Design review of an antibody Fv against ArsR

An arginine at the end of a helix, just ahead of a short charged loop, marked the binding site on the bacterial regulatory protein ArsR. All structures and binding outcomes here were computed, and none was measured in an assay.

Target sequence: MQPIRTDTVEDYRRKAKVMKALGHPSRLMIVDELSRGERCVCDLTALVGHDMSTVSKHLSVLREAGIVVDDKRGLQVFYRLKVPCVLNFFKCVDAVLAAK

Starting Fv: VH: QVQLVQSGAEVVKPGASVKVSCKASGYTFTNYYMHWVRQAPGQGLEWIGSINPRSGSTNYAQKFQGRATLTVDTSISTAYMELSRLRSDDTAVYYCTRPLRGHLYVLDVWGKGTTVTVSS VL: DIVMTQTPLSLSVTPGQPASISCKSSQSLDHIYRSAGLSWYLQKPGQSPQSLIYKASNRASGVPDRFSGSGSGTDFTLKISRVEAEDVGVYYCGQDYKRRLTFGSGTKVEIK

The predicted pose of the binder on its target:
Amino acid sequence: MQPIRTDTVEDYRRKAKVMKALGHPSRLMIVDELSRGERCVCDLTALVGHDMSTVSKHLSVLREAGIVVDDKRGLQVFYRLKVPCVLNFFKCVDAVLAAK
Amino acid sequence: QVQLVQSGAEVVKPGASVKVSCKASGYTFTNYYMHWVRQAPGQGLEWIGSINPRSGSTNYAQKFQGRATLTVDTSISTAYMELSRLRSDDTAVYYCTRPLRGHLYVLDVWGKGTTVTVSS
Amino acid sequence: DIVMTQTPLSLSVTPGQPASISCKSSQSLDHIYRSAGLSWYLQKPGQSPQSLIYKASNRASGVPDRFSGSGSGTDFTLKISRVEAEDVGVYYCGQDYKRRLTFGSGTKVEIK
């Protein structure tokens, strides 16, 4: 099998997908709450203040980007951060907002 | 306008139970936790517990575990706090309070309080 | 449970002068990546408590900028740059680390 030449644009596309997943107020709220530990979908619904279908859509976006992972425990589904260091983003964003 | 309207003052005897209601309006009741906090005369704030109205799941302060019961009736957007085996030191103002959006435990909207007096 | 210790227990302030209230927790409220879950509340005479500050330093909606919060770890401070008559009441800190709320004992602020 010949090696496939991967250009830099595809690498940036994958990075952009992660960044796009963080680019929503509700998804930032979810990620921030999960910094404090795992939560079931019902609790994340109470966090965001929208209906469960809207929150489930946000969770799907975060999961597909690899930011969160679900863990089924009996009748409950818990979400947690897959890679907690993603939270470093908040410090940088807060610094950008403060420099304005 | 977000409001939490609580039931009226109660005078009860030691050993009895009391049930305080909190009717929510101006927001979707099942989209927020509801917390209960009390304040004895001349004293500070004391957290009793929280309930997720969507699931009915509760979390209680250790002091109130086994004596406090938090429930909801989502059909009328109302939360309830019941405290059993009352003692004189349960005399207090009892508040329901809703968190700030985006938080589960940062308290934002407060009811006016319900005075519960435990008297022999 | 995490114990929250407030000092002073009471404070008498001349209008226009600054005030500072300390809140200390029995264990660190730090998170490696996020601000501490430390809030400040004001209860004016005869009223329900109202939110002032959340996550140590964020002012709640409608709170004047003369109120500021700071701190980390176990030590937190609420400052009022110029106390006004409407600021009279009891101030409480509250923490939600590990999703259980505990409050400080309160600091009564009066106008001299």
């Amino acid at each position: 099998m010949q090696p496939i030449r991967t250009d830099t644009v595809e690498d940036y596309r994958r990075k952009a997908k992660v960044m796009k997943a963080l680019g929503h107020p509700s998804r930032l709220m979810i990620v921030d709450e999960l910094s404090r530990g795992e939560r079931c979908v019902c609790d994340l619904t109470a966090l965001v203040g929208h209906d469960m279908s809207t929150v489930s859509k946000h969770l799907s976006v975060l999961r597909e980007a690899g930011i969160v992972v679900d863990d089924k425990r009996g009748l409950q589904v818990f979400y947690r951060l897959k890679v907690p260091c993603v939270l470093n983003f908040f410090k940088c964003v807060d610094a950008v907002l403060a420099a304005k | 306008q977000v409001q939490l309207v609580q039931s009226g003052a109660e005078v009860v005897k030691p050993g009895a139970s009391v049930k305080v209601s909190c009717k929510a309006s101006g927001y979707t009741f099942t989209n927020y936790y509801m917390h209960w906090v009390r304040q004895a005369p001349g004293q500070g704030l004391e957290w009793i517990g929280s309930i997720n109205p969507r699931s009915g799941s509760t979390n209680y302060a250790q002091k109130f575990q086994g004596r406090a019961t938090l429930t909801v009736d989502t059909s009328i957007s109302t939360a309830y706090m019941e405290l059993s085996r009352l003692r004189s030191d349960d005399t207090a103002v009892y508040y329901c309070t809703r968190p700030l959006r985006g938080h589960l435990y940062v308290l934002d909207v407060w009811g006016k309080g319900t005075t519960v007096t435990v008297s022999s | 449970d995490i114990v929250m210790t407030q000092t002073p227990l009471s404070l008498s302030v001349t209008p226009g002068q600054p005030a500072s209230i300390s809140c200390k927790s029995s264990q660190s409220l730090d998170h490696i990546y996020r601000s501490a879950g430390l809030s400040w509340y004001l209860q004016k005479p005869g009223q329900s408590p109202q939110s002032l500050i959340y996550k140590a330093s964020n002012r709640a909606s409608g709170v004047p900028d003369r109120f500021s919060g700071s701190g980390s770890g176990t030590d937190f401070t609420l400052k009022i740059s110029r106390v006004e008559a409407e600021d009279v009441g009891v101030y409480y800190c509250g923490q939600d680390y590990k999703r259980r709320l505990t409050f400080g004992s309160g600091t009564k602020v009066e106008i001299k």

Numbering is sequential along each chain. In the starting model that arginine, target Arg36, formed a salt bridge with light-chain Asp96. The light chain also reached the target helix around Leu87, while the heavy chain covered the stretch from target Cys42 to His50. Each round mutated the best design so far, called the parent.

Round 1. With tryptophan in place of light-chain Ile32 and methionine in place of light-chain Arg99, the predicted interface was worse than the parent's. The isoleucine had only grazed target Lys91, whereas the arginine had paired with target Glu33 and hydrogen-bonded to the backbone from Arg36 to Glu38. The variant could not be placed reliably, and neither mutation could be blamed alone.

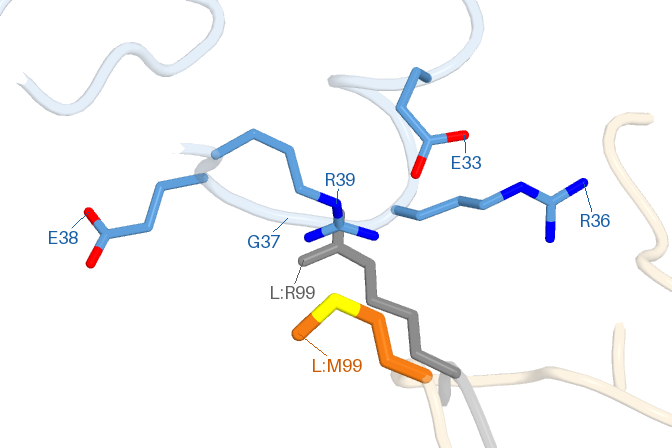
Methionine in place of light-chain Arg99 near target Glu33 and Arg36 to Arg39, with the old side chain gray, the new one orange and target residues blue. Here and below, any dashes link polar atoms that lie close in one sampled model; the text follows the consensus of the predictions, so the two can differ.

Round 2. Predicted affinity with glutamate in place of heavy-chain Asn31 stood above the parent's, and the mutation was carried forward. The residue still lay against target Gly49 and His50, but its hydrogen bond moved from the Gly49 backbone to that of His50. Heavy-chain Arg101 left target His50 and gained bonds to the Ala46 and Leu47 backbone, so the benefit may have been partly indirect.

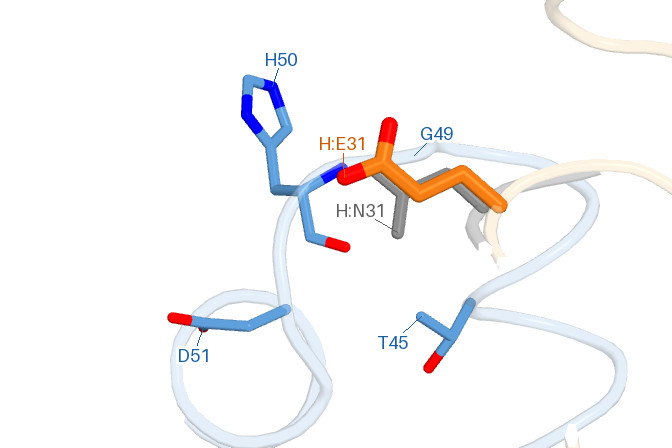
Glutamate in place of heavy-chain Asn31, near target Gly49 and His50.

Round 3. Phenylalanine in place of light-chain Tyr33, with aspartate in place of light-chain Arg34, seemed strongly unfavorable to modelled binding. The ring left target Pro84, Cys85, Leu87 and Asn88 for Asp32 and Phe90. The arginine had contacted target Asp32, Leu87 and Phe90, but the aspartate found no lasting partner, perhaps repelled by Asp32.

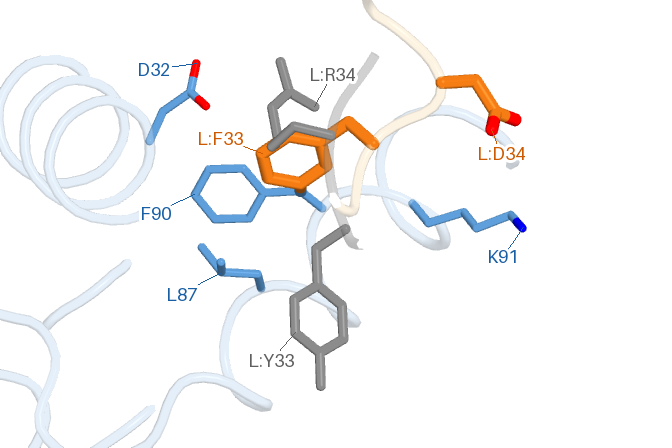
Phenylalanine and aspartate in place of light-chain Tyr33 and Arg34, near target Asp32, Leu87 and Phe90, with the old binder laid onto the new pose.

Round 4. The variant with aspartate in place of heavy-chain Leu104 and threonine in place of light-chain Ile32 was computed to bind far less favorably than the parent. No trustworthy pose emerged. The leucine had rested against target Glu33, Ala46 and Leu47, probably a poor setting for an acid, though the two mutations were not separated.

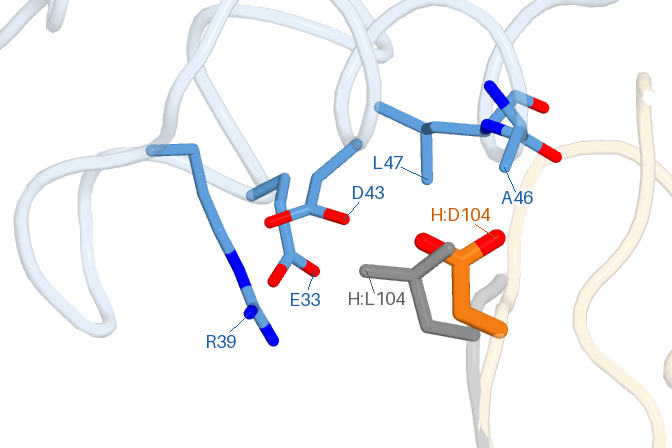
Aspartate in place of heavy-chain Leu104, laid onto the earlier pose near target Glu33, Ala46 and Leu47.

Round 5. Tryptophan in place of heavy-chain Tyr33 gave a worse predicted interface than the parent's. The larger ring still covered target Asp43 and Ala46 but lacked tyrosine's hydrogen bonds to Arg39 and Asp43, suggesting that the hydroxyl mattered.

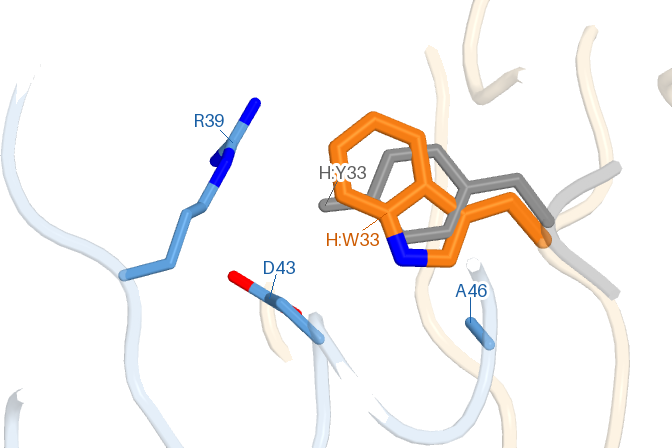
Tryptophan in place of heavy-chain Tyr33, near target Arg39, Asp43 and Ala46.

Round 6. With arginine in place of heavy-chain Tyr33 and asparagine in place of heavy-chain Arg101, expected affinity fell below the parent's. The new arginine formed a salt bridge with target Asp43 but dropped the Arg39 and Ala46 contacts. The shorter asparagine lost the bonds to the target backbone from Ala46 to Val48. Either loss could have been responsible.

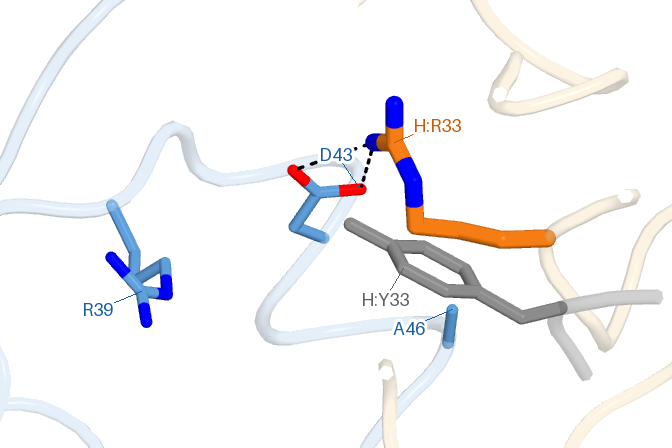
Arginine in place of heavy-chain Tyr33, near target Arg39, Asp43 and Ala46.

Round 7. Isoleucine in place of heavy-chain Glu31, with leucine in place of light-chain Ile32, appeared unfavorable to predicted binding. The new isoleucine touched target Gly49 but could not hydrogen-bond to His50, and heavy-chain Arg101 released the backbone of target Ala46 and Leu47. The light-chain position stayed peripheral, now brushing target Leu87.

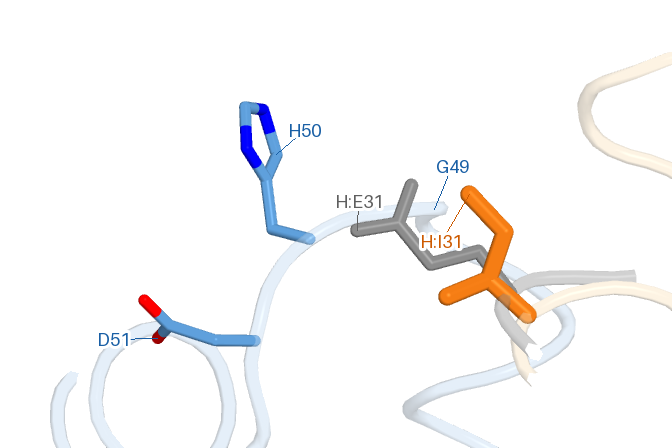
Isoleucine in place of heavy-chain Glu31, near target Gly49 and His50.

Round 8. In the modelled complex, the variant with tryptophan in place of heavy-chain Gly102 bound less favorably than the parent. The ring reached target Met29 and Val48, but glycine's main-chain hydrogen bond with Leu47 disappeared, as did the bond from heavy-chain Arg101 to target Ala46. The bulk probably displaced the loop.

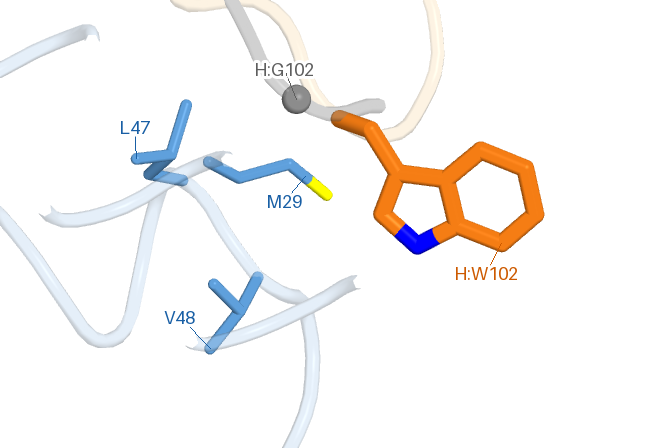
Tryptophan in place of heavy-chain Gly102, near target Met29, Leu47 and Val48.

Round 9. The computed interface with lysine in place of heavy-chain Glu31 was worse than the parent's. Lysine only skimmed target Gly49 and His50, without glutamate's hydrogen bond. Heavy-chain Arg101 again lost its bonds to target Ala46 and Leu47, suggesting that the two binder positions were coupled.

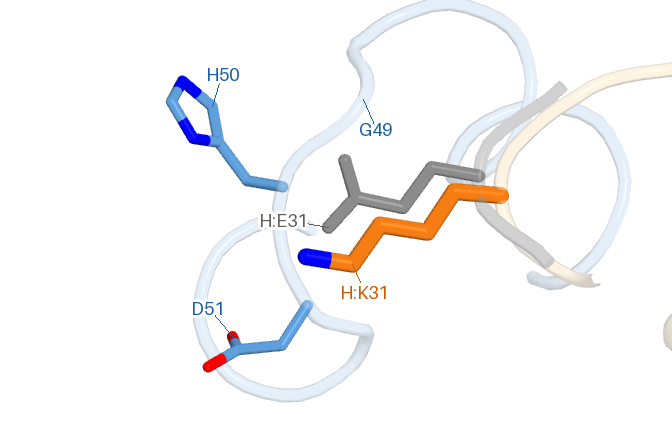
Lysine in place of heavy-chain Glu31, near target Gly49, His50 and Asp51.

Round 10. Predicted affinity with glutamine in place of heavy-chain Tyr32 stood below the parent's. Both residues scarcely reached target Ala46, so direct contact did not explain this. Heavy-chain Glu31 and Arg101 lost bonds to the target backbone, so the ring may have supported their loops.

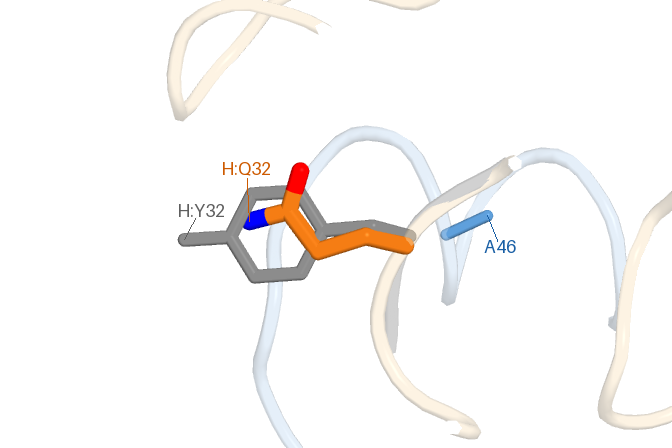
Glutamine in place of heavy-chain Tyr32, near target Ala46.

Round 11. Phenylalanine in place of heavy-chain Leu104 seemed to weaken modelled binding. It kept leucine's contacts with target Glu33, Ala46 and Leu47 and added Arg39 and Asp43, while light-chain Arg99 lost a bond to the target Arg36 backbone. The ring may have crowded its charged neighbors.

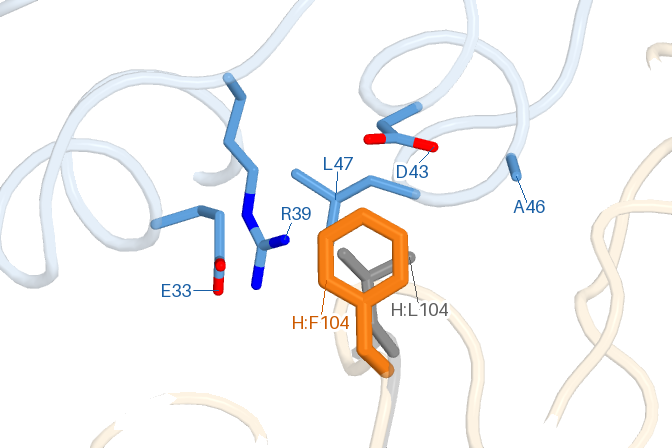
Phenylalanine in place of heavy-chain Leu104, near target Glu33, Arg39, Asp43 and Leu47.

Round 12. The variant with phenylalanine in place of light-chain Arg99 was predicted to bind less favorably than the parent. The ring lay against target Arg36 and Arg39 but could not donate hydrogen bonds to the backbone from Arg36 to Glu38. That loss apparently outweighed removing a like charge beside target Arg39.

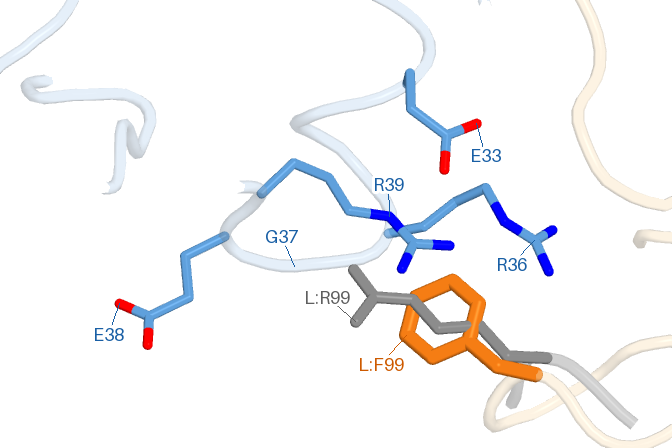
Phenylalanine in place of light-chain Arg99, near target Arg36 to Arg39.

Round 13. Alanine in place of heavy-chain Gly102, with aspartate in place of light-chain Tyr97, worsened the predicted interface. Alanine kept the bond to target Leu47 and added contact with Met29, while aspartate, like tyrosine, hardly met target Arg36. Light-chain Arg34 lost its hold on target Asp32 and Phe90, a shift not traceable to either mutation alone.

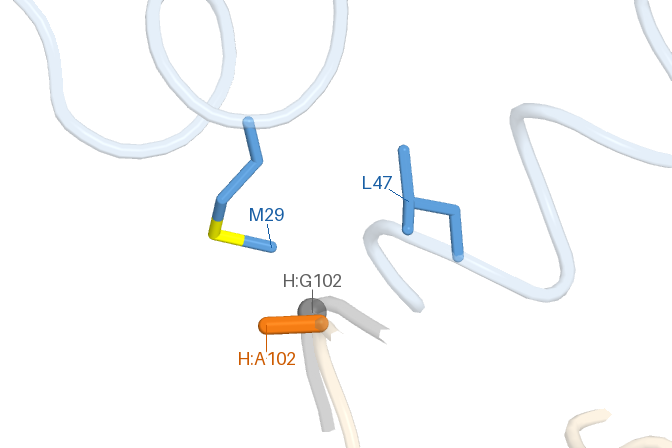
Alanine in place of heavy-chain Gly102, near target Met29 and Leu47.

Round 14. With methionine in place of light-chain Arg34 and tyrosine in place of light-chain Gly37, computed affinity rose above the parent's, and both were kept. Methionine gave up the salt bridge to target Asp32 but fitted against Asp32, Leu87 and Phe90. Where glycine had made almost no contact, tyrosine hydrogen-bonded to target Ser35 and leaned on Arg36. It plausibly filled a gap, though the credit belonged to the pair.

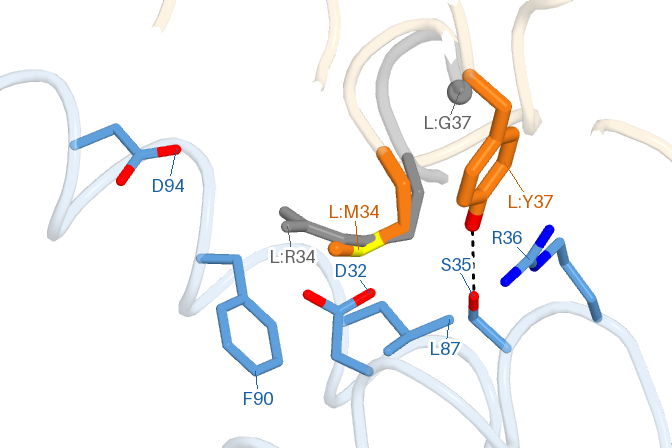
Methionine and tyrosine in place of light-chain Arg34 and Gly37, near target Asp32, Ser35, Arg36 and Phe90.

Round 15. Asparagine in place of heavy-chain Glu31, a reversion, appeared unfavorable to predicted binding. The hydrogen bond returned from the target His50 backbone to Gly49, and heavy-chain Arg101 traded target Ala46 and Leu47 for His50. This mirrored round 2 and supported the inferred coupling.

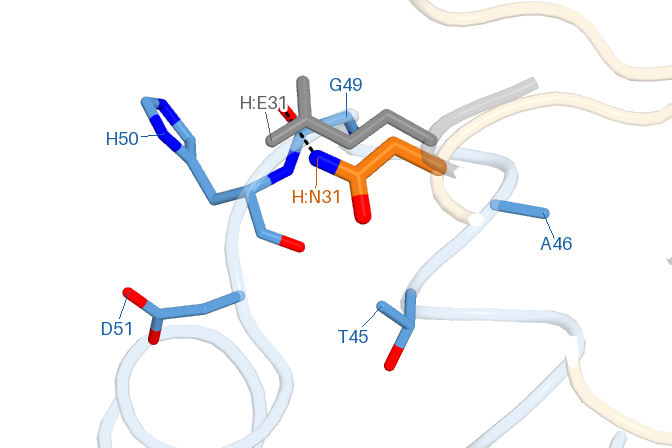
Asparagine in place of heavy-chain Glu31, near target Ala46, Gly49 and His50.

Round 16. In the modelled complex, the variant with glycine in place of light-chain Arg99 bound far less favorably than the parent. The arginine had paired with target Glu33, bonded to the backbone of Glu33, Gly37 and Glu38, and lain along Arg36 and Arg39. Glycine kept none of this, which pointed to the side chain as an anchor.

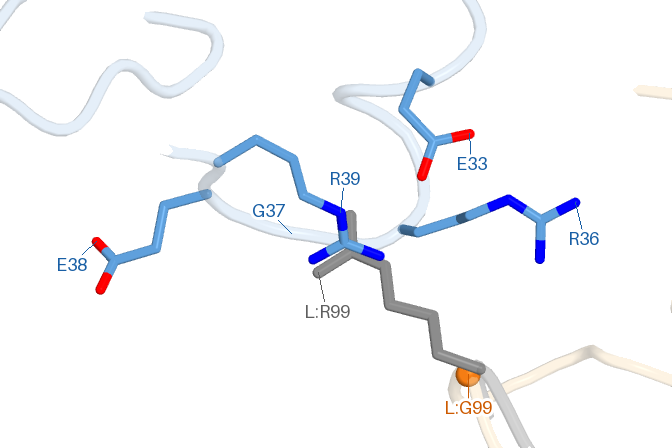
Glycine in place of light-chain Arg99, near target Glu33 and Arg36 to Arg39.

Round 17. Histidine in place of light-chain Tyr97 gave a better predicted interface, and the variant became the parent. Both rings only grazed target Arg36, so their own contacts offered no explanation. Light-chain Tyr37 gained a hydrogen bond to target Asp32, possibly an indirect benefit.

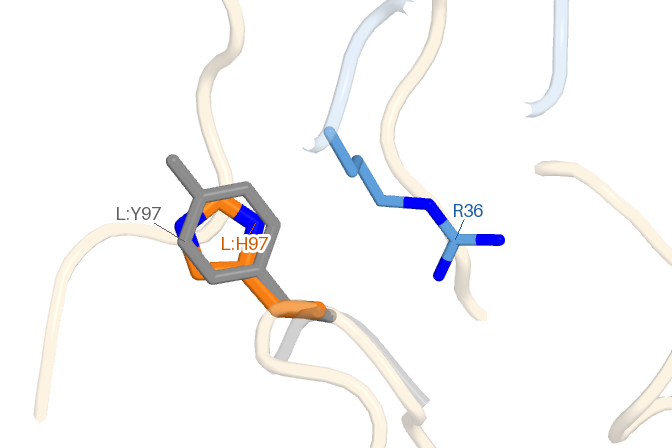
Histidine in place of light-chain Tyr97, near target Arg36.

Round 18. Expected affinity with alanine in place of heavy-chain Gly102, now tried alone, stood below the parent's. Alanine touched target Met29 and kept the Leu47 bond, but heavy-chain Arg101 lost its own bond to target Leu47, and heavy-chain Leu104 left target Glu33. Even a methyl group seemed to disturb this loop.

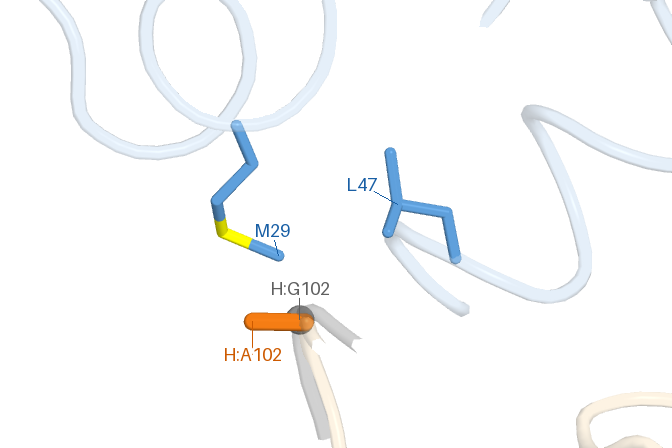
Alanine in place of heavy-chain Gly102, near target Met29 and Leu47.

The best design came from round 17 and carried heavy-chain Glu31 with light-chain Met34, Tyr37 and His97. It was predicted to bind far better than the start, and its interface was modelled with confidence.

Final Fv: VH: QVQLVQSGAEVVKPGASVKVSCKASGYTFTEYYMHWVRQAPGQGLEWIGSINPRSGSTNYAQKFQGRATLTVDTSISTAYMELSRLRSDDTAVYYCTRPLRGHLYVLDVWGKGTTVTVSS VL: DIVMTQTPLSLSVTPGQPASISCKSSQSLDHIYMSAYLSWYLQKPGQSPQSLIYKASNRASGVPDRFSGSGSGTDFTLKISRVEAEDVGVYYCGQDHKRRLTFGSGTKVEIK

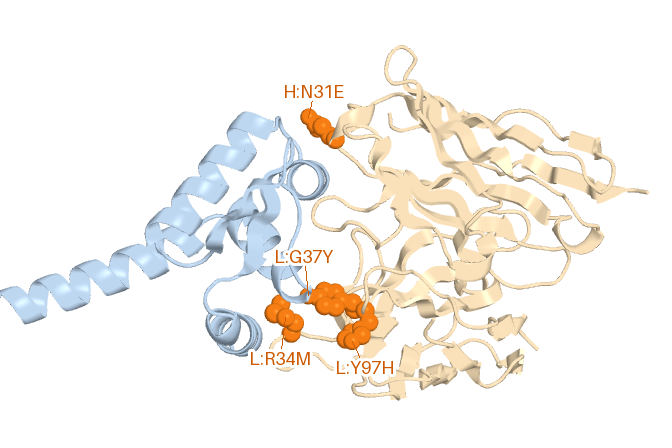
The whole final complex, with the target pale blue, the binder pale orange and side chains that differ from the start as orange spheres.

Overall, the predictions favored hydrogen bonds to exposed target backbone. They called for arginine at light-chain 99, beside target Glu33, Gly37 and Glu38, and for heavy-chain Arg101 and Gly102 at the helix end formed by target Ala46 and Leu47. Glutamate did best at heavy-chain 31, perhaps through that neighboring loop, since its own bond to target His50 was absent from the final model. Heavy-chain 33 suited a tyrosine bonding to target Arg39 and Asp43, and heavy-chain 104 a moderately sized aliphatic residue. The favored light chain set Tyr33 and Met34 against the helix around target Leu87, placed Tyr37 by target Asp32 and Ser35, and kept Asp96 paired with target Arg36, with histidine at the next position.

The predictions argued against adding a side chain at heavy-chain 102, placing bulkier aromatics at heavy-chain 33 or 104, trading heavy-chain Tyr32 for glutamine, and removing light-chain Arg99. Acids facing target Asp32 or Glu33 also looked best avoided, though they were tested only alongside other mutations.